Scientist: The target is an acyl dehydratase of the MaoC family, and the binder is an antibody Fv.

Target: MTTYFEDRSEGDTDRFGSYHVTEAEIVEFATTYDPQWFHTDPVRAESASIYGRLIASGWHTAAMTMRMLVDHRLRDAKALGALGVDDLRWPNPVFPGETLSVETEVVETRRSEGAPERGIVRTDVRTVDDTDETKLEMTPIVLYASREA

Starting design: VH: EVQLQESGPSLVKPSQTLSLTCSVTGDSVKNSGWSWIRKFPGNKLEYMGYIMKKGGTLYHPSLKSRISITRDTSKNQHYLQLSSVTTEDTATYYCANGRSFYWGEGTLVTVSA VL: DIVLTQSPATLSVTPGDSVSLSCRASQSVRNALHWYQQKSHESPRLLIKYASQLESGIPSRFSGSGSGTDFTLSINSVETEDFGMYFCQQNYEFPPTFGGGTKLEIK

Predicted starting complex, target first:
Amino acid sequence: MTTYFEDRSEGDTDRFGSYHVTEAEIVEFATTYDPQWFHTDPVRAESASIYGRLIASGWHTAAMTMRMLVDHRLRDAKALGALGVDDLRWPNPVFPGETLSVETEVVETRRSEGAPERGIVRTDVRTVDDTDETKLEMTPIVLYASREA
Amino acid sequence: EVQLQESGPSLVKPSQTLSLTCSVTGDSVKNSGWSWIRKFPGNKLEYMGYIMKKGGTLYHPSLKSRISITRDTSKNQHYLQLSSVTTEDTATYYCANGRSFYWGEGTLVTVSA
Amino acid sequence: DIVLTQSPATLSVTPGDSVSLSCRASQSVRNALHWYQQKSHESPRLLIKYASQLESGIPSRFSGSGSGTDFTLSINSVETEDFGMYFCQQNYEFPPTFGGGTKLEIK
Repeated sequence: MTTYFEDRSEGDTDRFGSYHVTEAEIVEFATTYDPQWFHTDPVRAESASIYGRLIASGWHTAAMTMRMLVDHRLRDAKALGALGVDDLRWPNPVFPGETLSVETEVVETRRSEGAPERGIVRTDVRTVDDTDETKLEMTPIVLYASREA
Repeated sequence: EVQLQESGPSLVKPSQTLSLTCSVTGDSVKNSGWSWIRKFPGNKLEYMGYIMKKGGTLYHPSLKSRISITRDTSKNQHYLQLSSVTTEDTATYYCANGRSFYWGEGTLVTVSA
Repeated sequence: DIVLTQSPATLSVTPGDSVSLSCRASQSVRNALHWYQQKSHESPRLLIKYASQLESGIPSRFSGSGSGTDFTLSINSVETEDFGMYFCQQNYEFPPTFGGGTKLEIK
């Protein structure tokens, strides 16, 4: 149940989540944090955007991804915090009405130098829609508590 | 339109390895993930495993020691191997897209001496 | 694993009747619950995805409702082509799991 550093192995994979994206949510997030017209104005986005529709802010896609990571992985983990995120990319836009899920693979585990009570786990994260189109890729760097002192 | 077709032996002896092929037409196998599912006598369905678009695999915990799912992009196929079979592995085997929304026709495999 | 419990196991009806099939999850799957029909000697056919989204090409007499742990598939005015097995499936967490099925049969 509780996940410690030692419970993560390189090559571990997972798939989870179901996040339904609404137009209202896209506008609400973007109005606060990324108020560009192609994220806030559905009518203008339909007529003038290169995508022909309203799209979510990339930062909103990252937030939705984080919510799924928390709900499925981090709520029962001894995560001490994140040191950063490598290689954040938004290959394809997120449209209203899409449903998102997450695939993960642990790519590196290492114990912190001089601190045997904790270790670092780097995980490749891919957020996809129901046609398996990739909406986000990133590699979070998360610090986990060790069972061992 | 994407189509999925299972192929392989219909009869396998206990202790042998069951090997099945899923042929994909209408799209490239590299463009998505792919699943294998089986249906036992009595209508019980079991999700066996999944190969991700990026090549990583996920397996049902009860099968993890004896299952392998692989793919060959040049042949546009993906494969199921299940080792050390017993009569309890008798089932209809389906390949499906990664979300398991669209399934092949299925192939009955009987494990019998 | 998330257990899905379908009821009833068998439902005998006359064409024209309206019916509801139940699927209950052992824990919340939010809206990640999908419904399939399987007729004799055929592969499963997706009817409803994400609890309530009717799949393209499926007749509008089918509908789905629910979220969390309690889900319902409804068939308004059953037709003779609707008889067969109905399964629910969750893909909220790995491994995806299936219900035991409801057999819809002619009375």

Where is the site?

Colleague: It spans several strands, neighbouring loops and part of a helix. All structures and outcomes here are computed, not measured. Numbering runs sequentially along each chain. HC and LC mark the antibody's heavy and light chains, and unmarked residues are the target's.

Scientist: HC Tyr50 hydrogen-bonds to Arg15 and Glu103, LC Tyr50 lies against Thr99 and Asp130, and LC Tyr92 contacts Gly17, Ser18 and His72. What does HC Tyr50Trp + LC Tyr50Thr + LC Tyr92Asn do?

Colleague: It is predicted to weaken binding. The tryptophan makes neither hydrogen bond and the threonine only grazes the target, though the asparagine still bonds to Gly17 and His72. Lost bonds and packing may both matter.

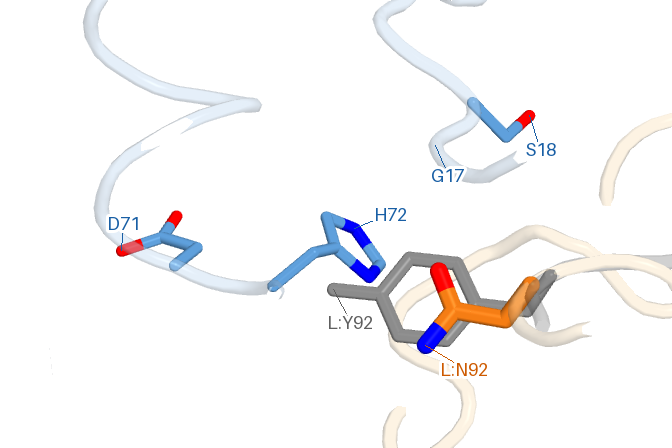
LC Tyr92Asn near Gly17, Ser18 and His72, with the old side chain gray, the new one orange and target residues blue. The close-ups each come from a single predicted structure, whose polar contacts are dashed; the text counts only contacts that most of the models share.

Scientist: HC Leu58 rests on Thr13, Asp14 and Arg15. What about HC Leu58Val + LC Tyr50Leu + LC Tyr92Arg?

Colleague: Predicted binding is far weaker. This mutant cannot be placed reliably on the target, so contacts offer no explanation.

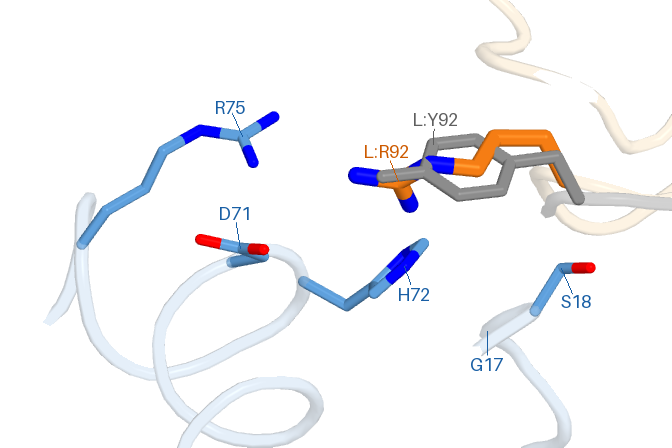
LC Tyr92Arg, overlaid on the earlier pose, near Gly17, His72 and Arg75.

Scientist: HC Gly98 skims Arg15, and LC Arg30 pairs with Asp71. How does HC Gly98Ser + LC Arg30Lys + LC Tyr50Asn fare?

Colleague: Predicted affinity rises, making this the working design. The serine hydrogen-bonds to Asp132, the asparagine bonds to Asp130, and the lysine keeps the salt bridge. HC Phe101 also settles against Asp130. Donors plausibly suit this acidic loop, but no swap earns individual credit.

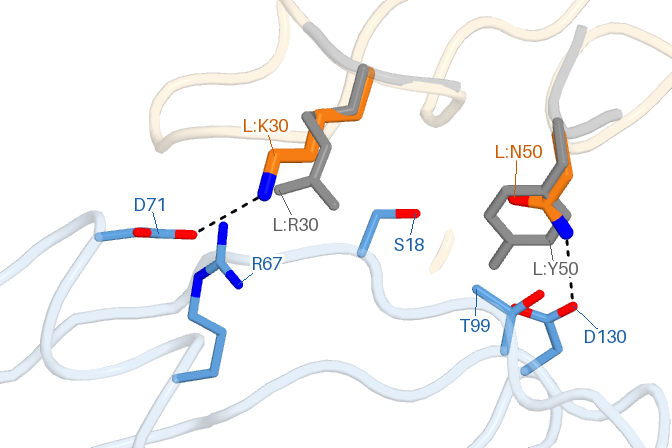
LC Tyr50Asn and LC Arg30Lys with Asp71, Thr99 and Asp130.

Scientist: LC Pro96 has no lasting target contact. And LC Pro96Asp?

Colleague: It is predicted to strengthen binding and is carried forward. The aspartate forms a salt bridge with Arg15, the likely source of the gain. Arg15 also trades its hydrogen bond with HC Tyr50 for bonds with HC Tyr47 and the HC Ser98 backbone.

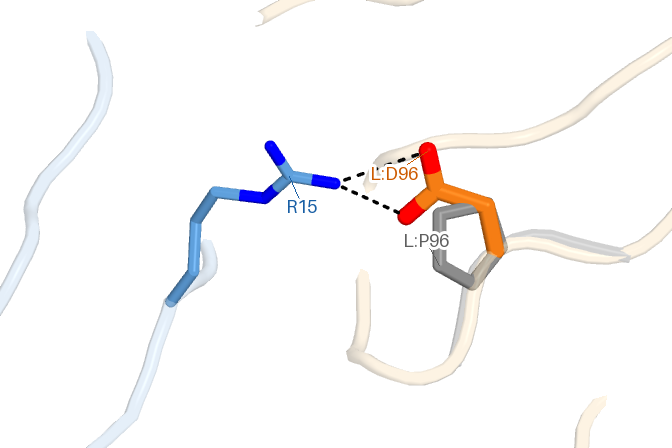
LC Pro96Asp beside Arg15.

Scientist: HC Gly56 grazes Glu105, while LC Glu93 bonds to His72 and pairs with Arg73. What of HC Gly56Arg + LC Tyr92Thr + LC Glu93Thr + LC Asp96Glu?

Colleague: Predicted affinity falls sharply. The arginine pairs with Glu105 and the Arg15 bridge survives, but the threonines give up the ring's packing, the His72 bonds and the Arg73 bridge. Those losses probably dominate.

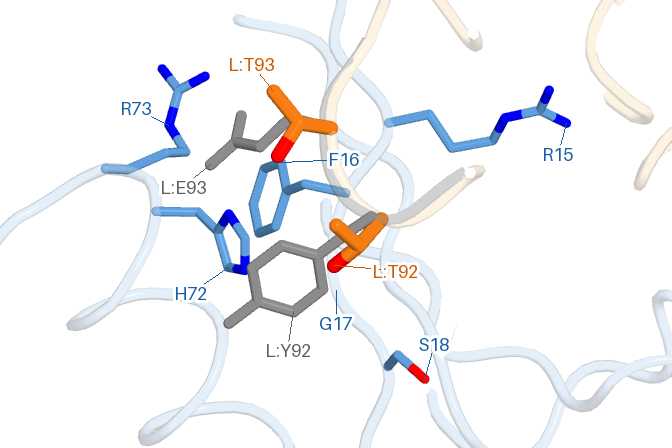
LC Tyr92Thr and LC Glu93Thr near Gly17, His72 and Arg73.

Scientist: HC Gly33 bonds through its backbone to Asp132, HC Tyr50 still bonds to Glu103, and HC Ser98 touches Arg15 and Asp132. What follows from HC Gly33Lys + HC Tyr50Asn + HC Ser98Ala?

Colleague: It is expected to hurt badly. The asparagine and alanine lose steady contact. The lysine reaches Glu103 but sits near Arg15, so repulsion may add to the cost.

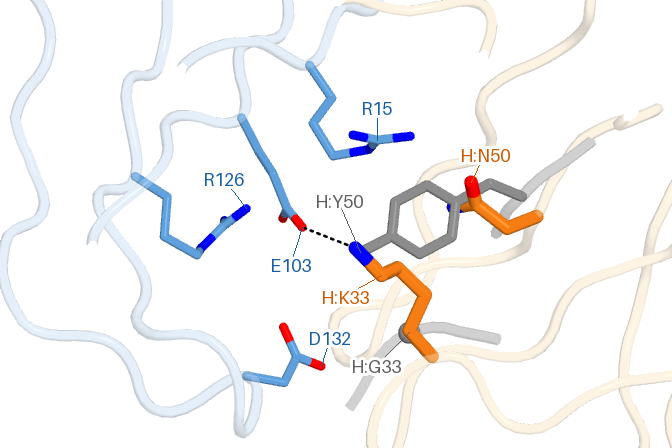
HC Gly33Lys and HC Tyr50Asn with Arg15, Glu103 and Asp132.

Scientist: With HC Phe101 resting on Asp130, how about HC Tyr50Arg + HC Leu58Ala + HC Phe101Tyr?

Colleague: Predicted binding is much weaker. The new tyrosine bonds to Asp130, but the arginine brings positive charge beside Arg15 and drops the Glu103 bond, while alanine sheds most of leucine's packing. Either could outweigh the gain.

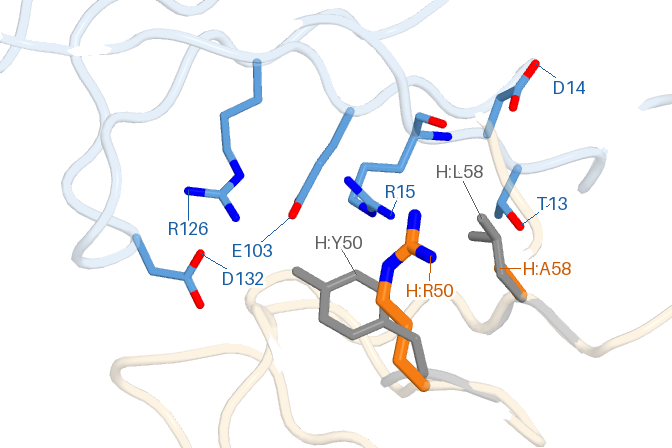
HC Tyr50Arg and HC Leu58Ala near Thr13, Arg15 and Glu103.

Scientist: LC Asn91 just brushes Gly17, and LC Asn50 bonds to Asp130. What happens with HC Phe101Ser + LC Asn50Ile + LC Asn91Asp + LC Tyr92Thr?

Colleague: It is predicted to be harmful. The aspartate adds no contact, two contacts with Asp130 disappear, and the threonine keeps only the Gly17 backbone bond. The cost may be shared.

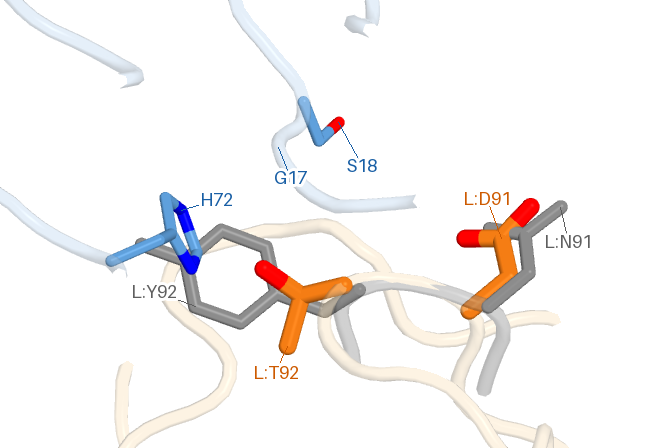
LC Tyr92Thr and LC Asn91Asp with Gly17, Ser18 and His72.

Scientist: LC Asp96 pairs with Arg15. What does LC Asp96Glu do alone?

Colleague: Predicted binding is about the same, and the aspartate stays. Glutamate makes the same bridge, suggesting that charge matters more than length here.

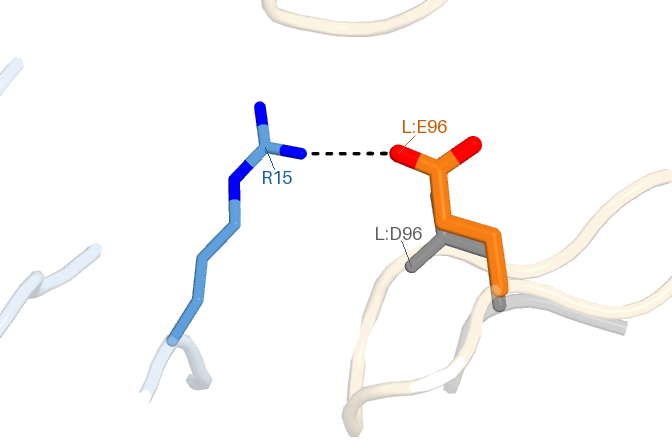
LC Asp96Glu beside Arg15.

Scientist: LC Ala32 makes only slight contact with Ser18. And LC Ala32His?

Colleague: Predicted affinity falls steeply. Histidine adds hydrogen bonds to Ser18 and the Gly17 backbone, so the contacts don't explain it. Crowding or the cost of burying a polar ring might.

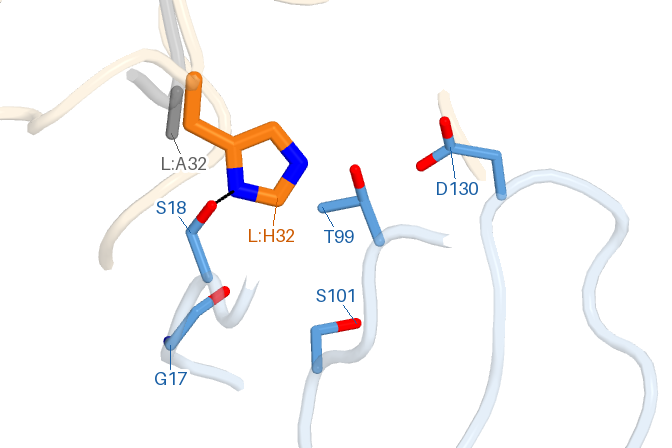
LC Ala32His near Gly17, Ser18 and Thr99.

Scientist: HC Ser32 lies against Asp132. What about HC Ser32Glu?

Colleague: It is predicted to be harmless but no better, so it is not kept. Glutamate still touches Asp132 despite their like charges, perhaps because its flexible tip can turn toward water.

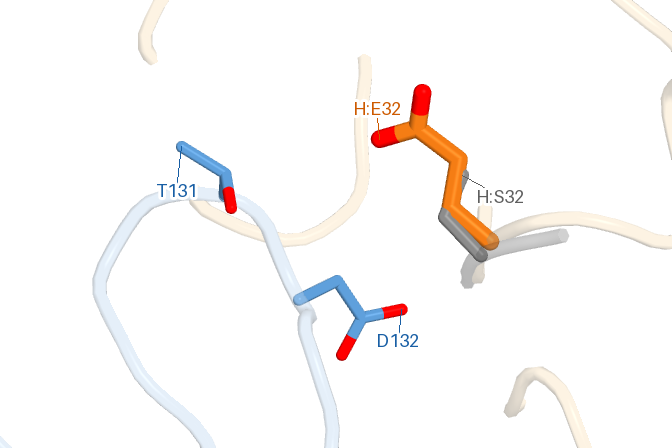
HC Ser32Glu with Thr131 and Asp132.

Scientist: HC Lys30 has no stable contact, HC Gly56 hardly reaches Glu105, and LC Asn50 touches Thr99 and Asp130. How does HC Lys30Thr + HC Ser32Gly + HC Gly56Ser + LC Asn50Tyr fare?

Colleague: Predicted binding is stronger, and all four swaps enter the working design. HC Ser56 hydrogen-bonds to Glu105, which also pairs with HC Lys54. The restored tyrosine both packs against Asp130 and bonds to it, while the threonine and glycine touch little or nothing. The gain plausibly comes from engaging those two acids.

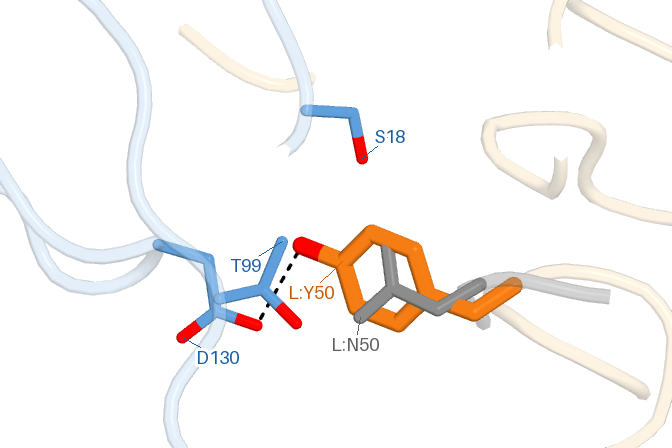
LC Asn50Tyr near Ser18, Thr99 and Asp130.

Scientist: LC Phe94 skims Asp14 and Arg15, and LC Glu93 holds His72 and Arg73. What of HC Phe101Asn + LC Glu93Tyr + LC Phe94Asp?

Colleague: It is predicted to weaken binding greatly. The asparagine leaves Asp130, the tyrosine keeps only packing against His72, and the aspartate lands near negatively charged Asp14. All three may contribute.

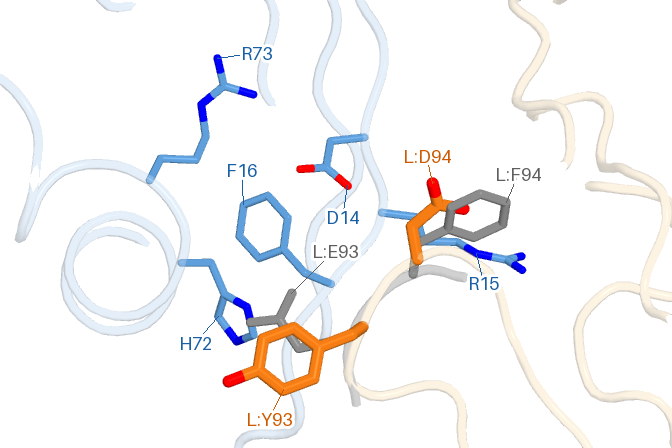
LC Glu93Tyr and LC Phe94Asp with Asp14, His72 and Arg73.

Scientist: HC Gly32 grazes Asp132, and HC Ser98 now bonds to both Arg15 and Asp132. What about HC Gly32Ser + HC Ser56Gly + HC Ser98Ile + LC Asp96Pro?

Colleague: This mutant is expected to hurt severely. Isoleucine merely leans on Arg15, proline cannot make the salt bridge, and the Glu105 bonds vanish. Leaving Arg15 without its acidic partner is probably part of the reason.

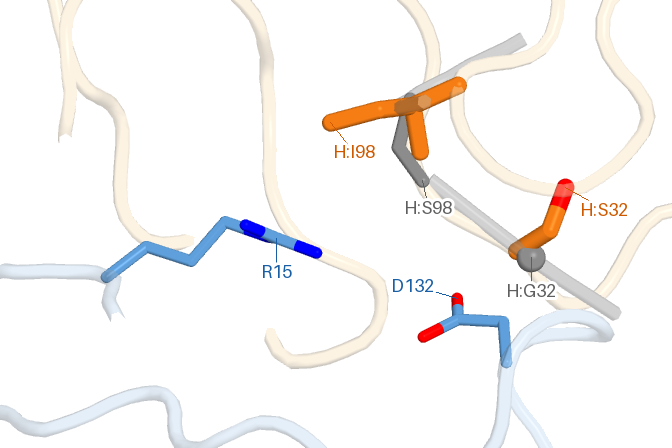
HC Ser98Ile and HC Gly32Ser near Arg15 and Asp132.

Scientist: And HC Ser56Gly alone, where the serine bonds to Glu105?

Colleague: Predicted affinity falls. Glycine makes no steady contact, and HC Lys54 shifts from Glu105 and Asp124 toward Arg126 and Glu137. The hydroxyl seems to support a small polar network.

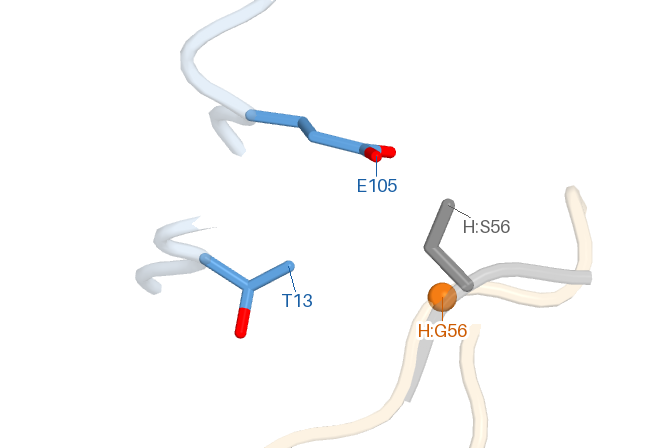
HC Ser56Gly with Thr13 and Glu105.

Scientist: HC Gly33 has its backbone bond to Asp132. What does HC Gly33Leu do?

Colleague: Predicted binding is far weaker. Leucine presses against Arg15, while the bonds from HC Tyr47 to Arg15 and HC Tyr50 to Glu103 disappear. Its bulk likely disturbs that cluster.

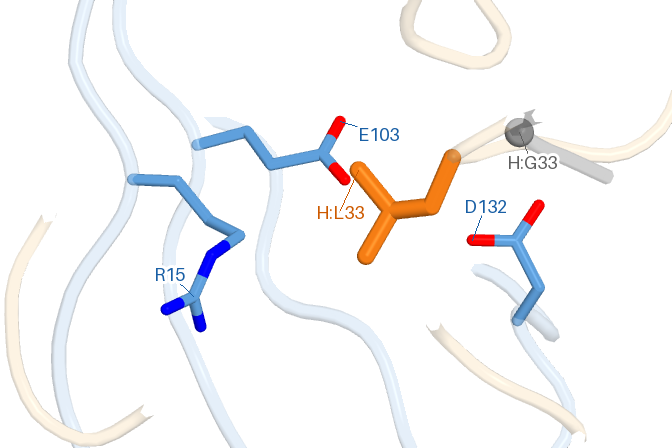
HC Gly33Leu near Arg15, Glu103 and Asp132.

Scientist: How about HC Gly33Tyr at the same glycine?

Colleague: It is predicted to be very harmful. Tyrosine makes its own bond to Glu103, yet the same two neighbouring bonds are lost. Space appears to matter more than side-chain chemistry here.

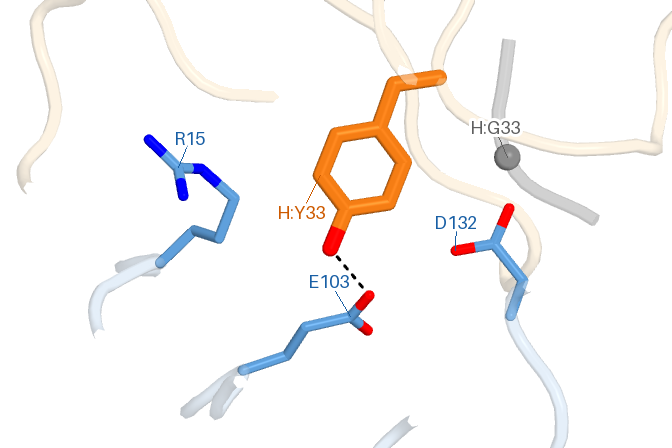
HC Gly33Tyr with Arg15, Glu103 and Asp132.

Scientist: Which design comes out best overall?

Colleague: The one carrying HC Lys30Thr + HC Ser32Gly + HC Gly56Ser + HC Gly98Ser + LC Arg30Lys + LC Pro96Asp. Its predicted binding is far stronger than the starting design's.

Final design: VH: EVQLQESGPSLVKPSQTLSLTCSVTGDSVTNGGWSWIRKFPGNKLEYMGYIMKKGSTLYHPSLKSRISITRDTSKNQHYLQLSSVTTEDTATYYCANSRSFYWGEGTLVTVSA VL: DIVLTQSPATLSVTPGDSVSLSCRASQSVKNALHWYQQKSHESPRLLIKYASQLESGIPSRFSGSGSGTDFTLSINSVETEDFGMYFCQQNYEFPDTFGGGTKLEIK

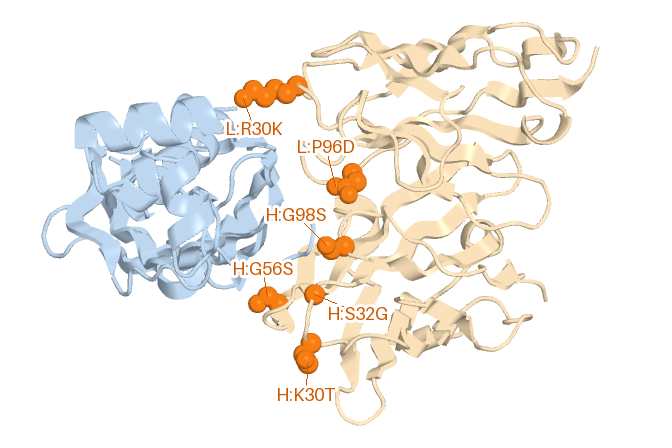
The whole final complex, with the target pale blue, the binder pale orange and side chains that differ from the start as orange spheres.

Scientist: So what does this target want from a binder?

Colleague: The predictions favor an acid at LC 96 to pair with Arg15, serine at HC 56 for Glu105, and small residues at HC 33 and LC 32. Single swaps support each of these.

Combined swaps suggest, less directly, keeping HC Tyr50 and HC Leu58 around Arg15, LC Tyr92 against Gly17 and His72, and LC Glu93 opposite Arg73. The acidic loop holding Asp130 and Asp132 appears to suit donors and rings, supplied by HC Ser98, HC Phe101 and LC Tyr50.

The predictions argue against bulk at HC 33 or LC 32, even when it adds hydrogen bonds. More tentatively, they disfavor extra positive charge near Arg15, an acid beside Asp14, and trimming the side chains that provide the packing.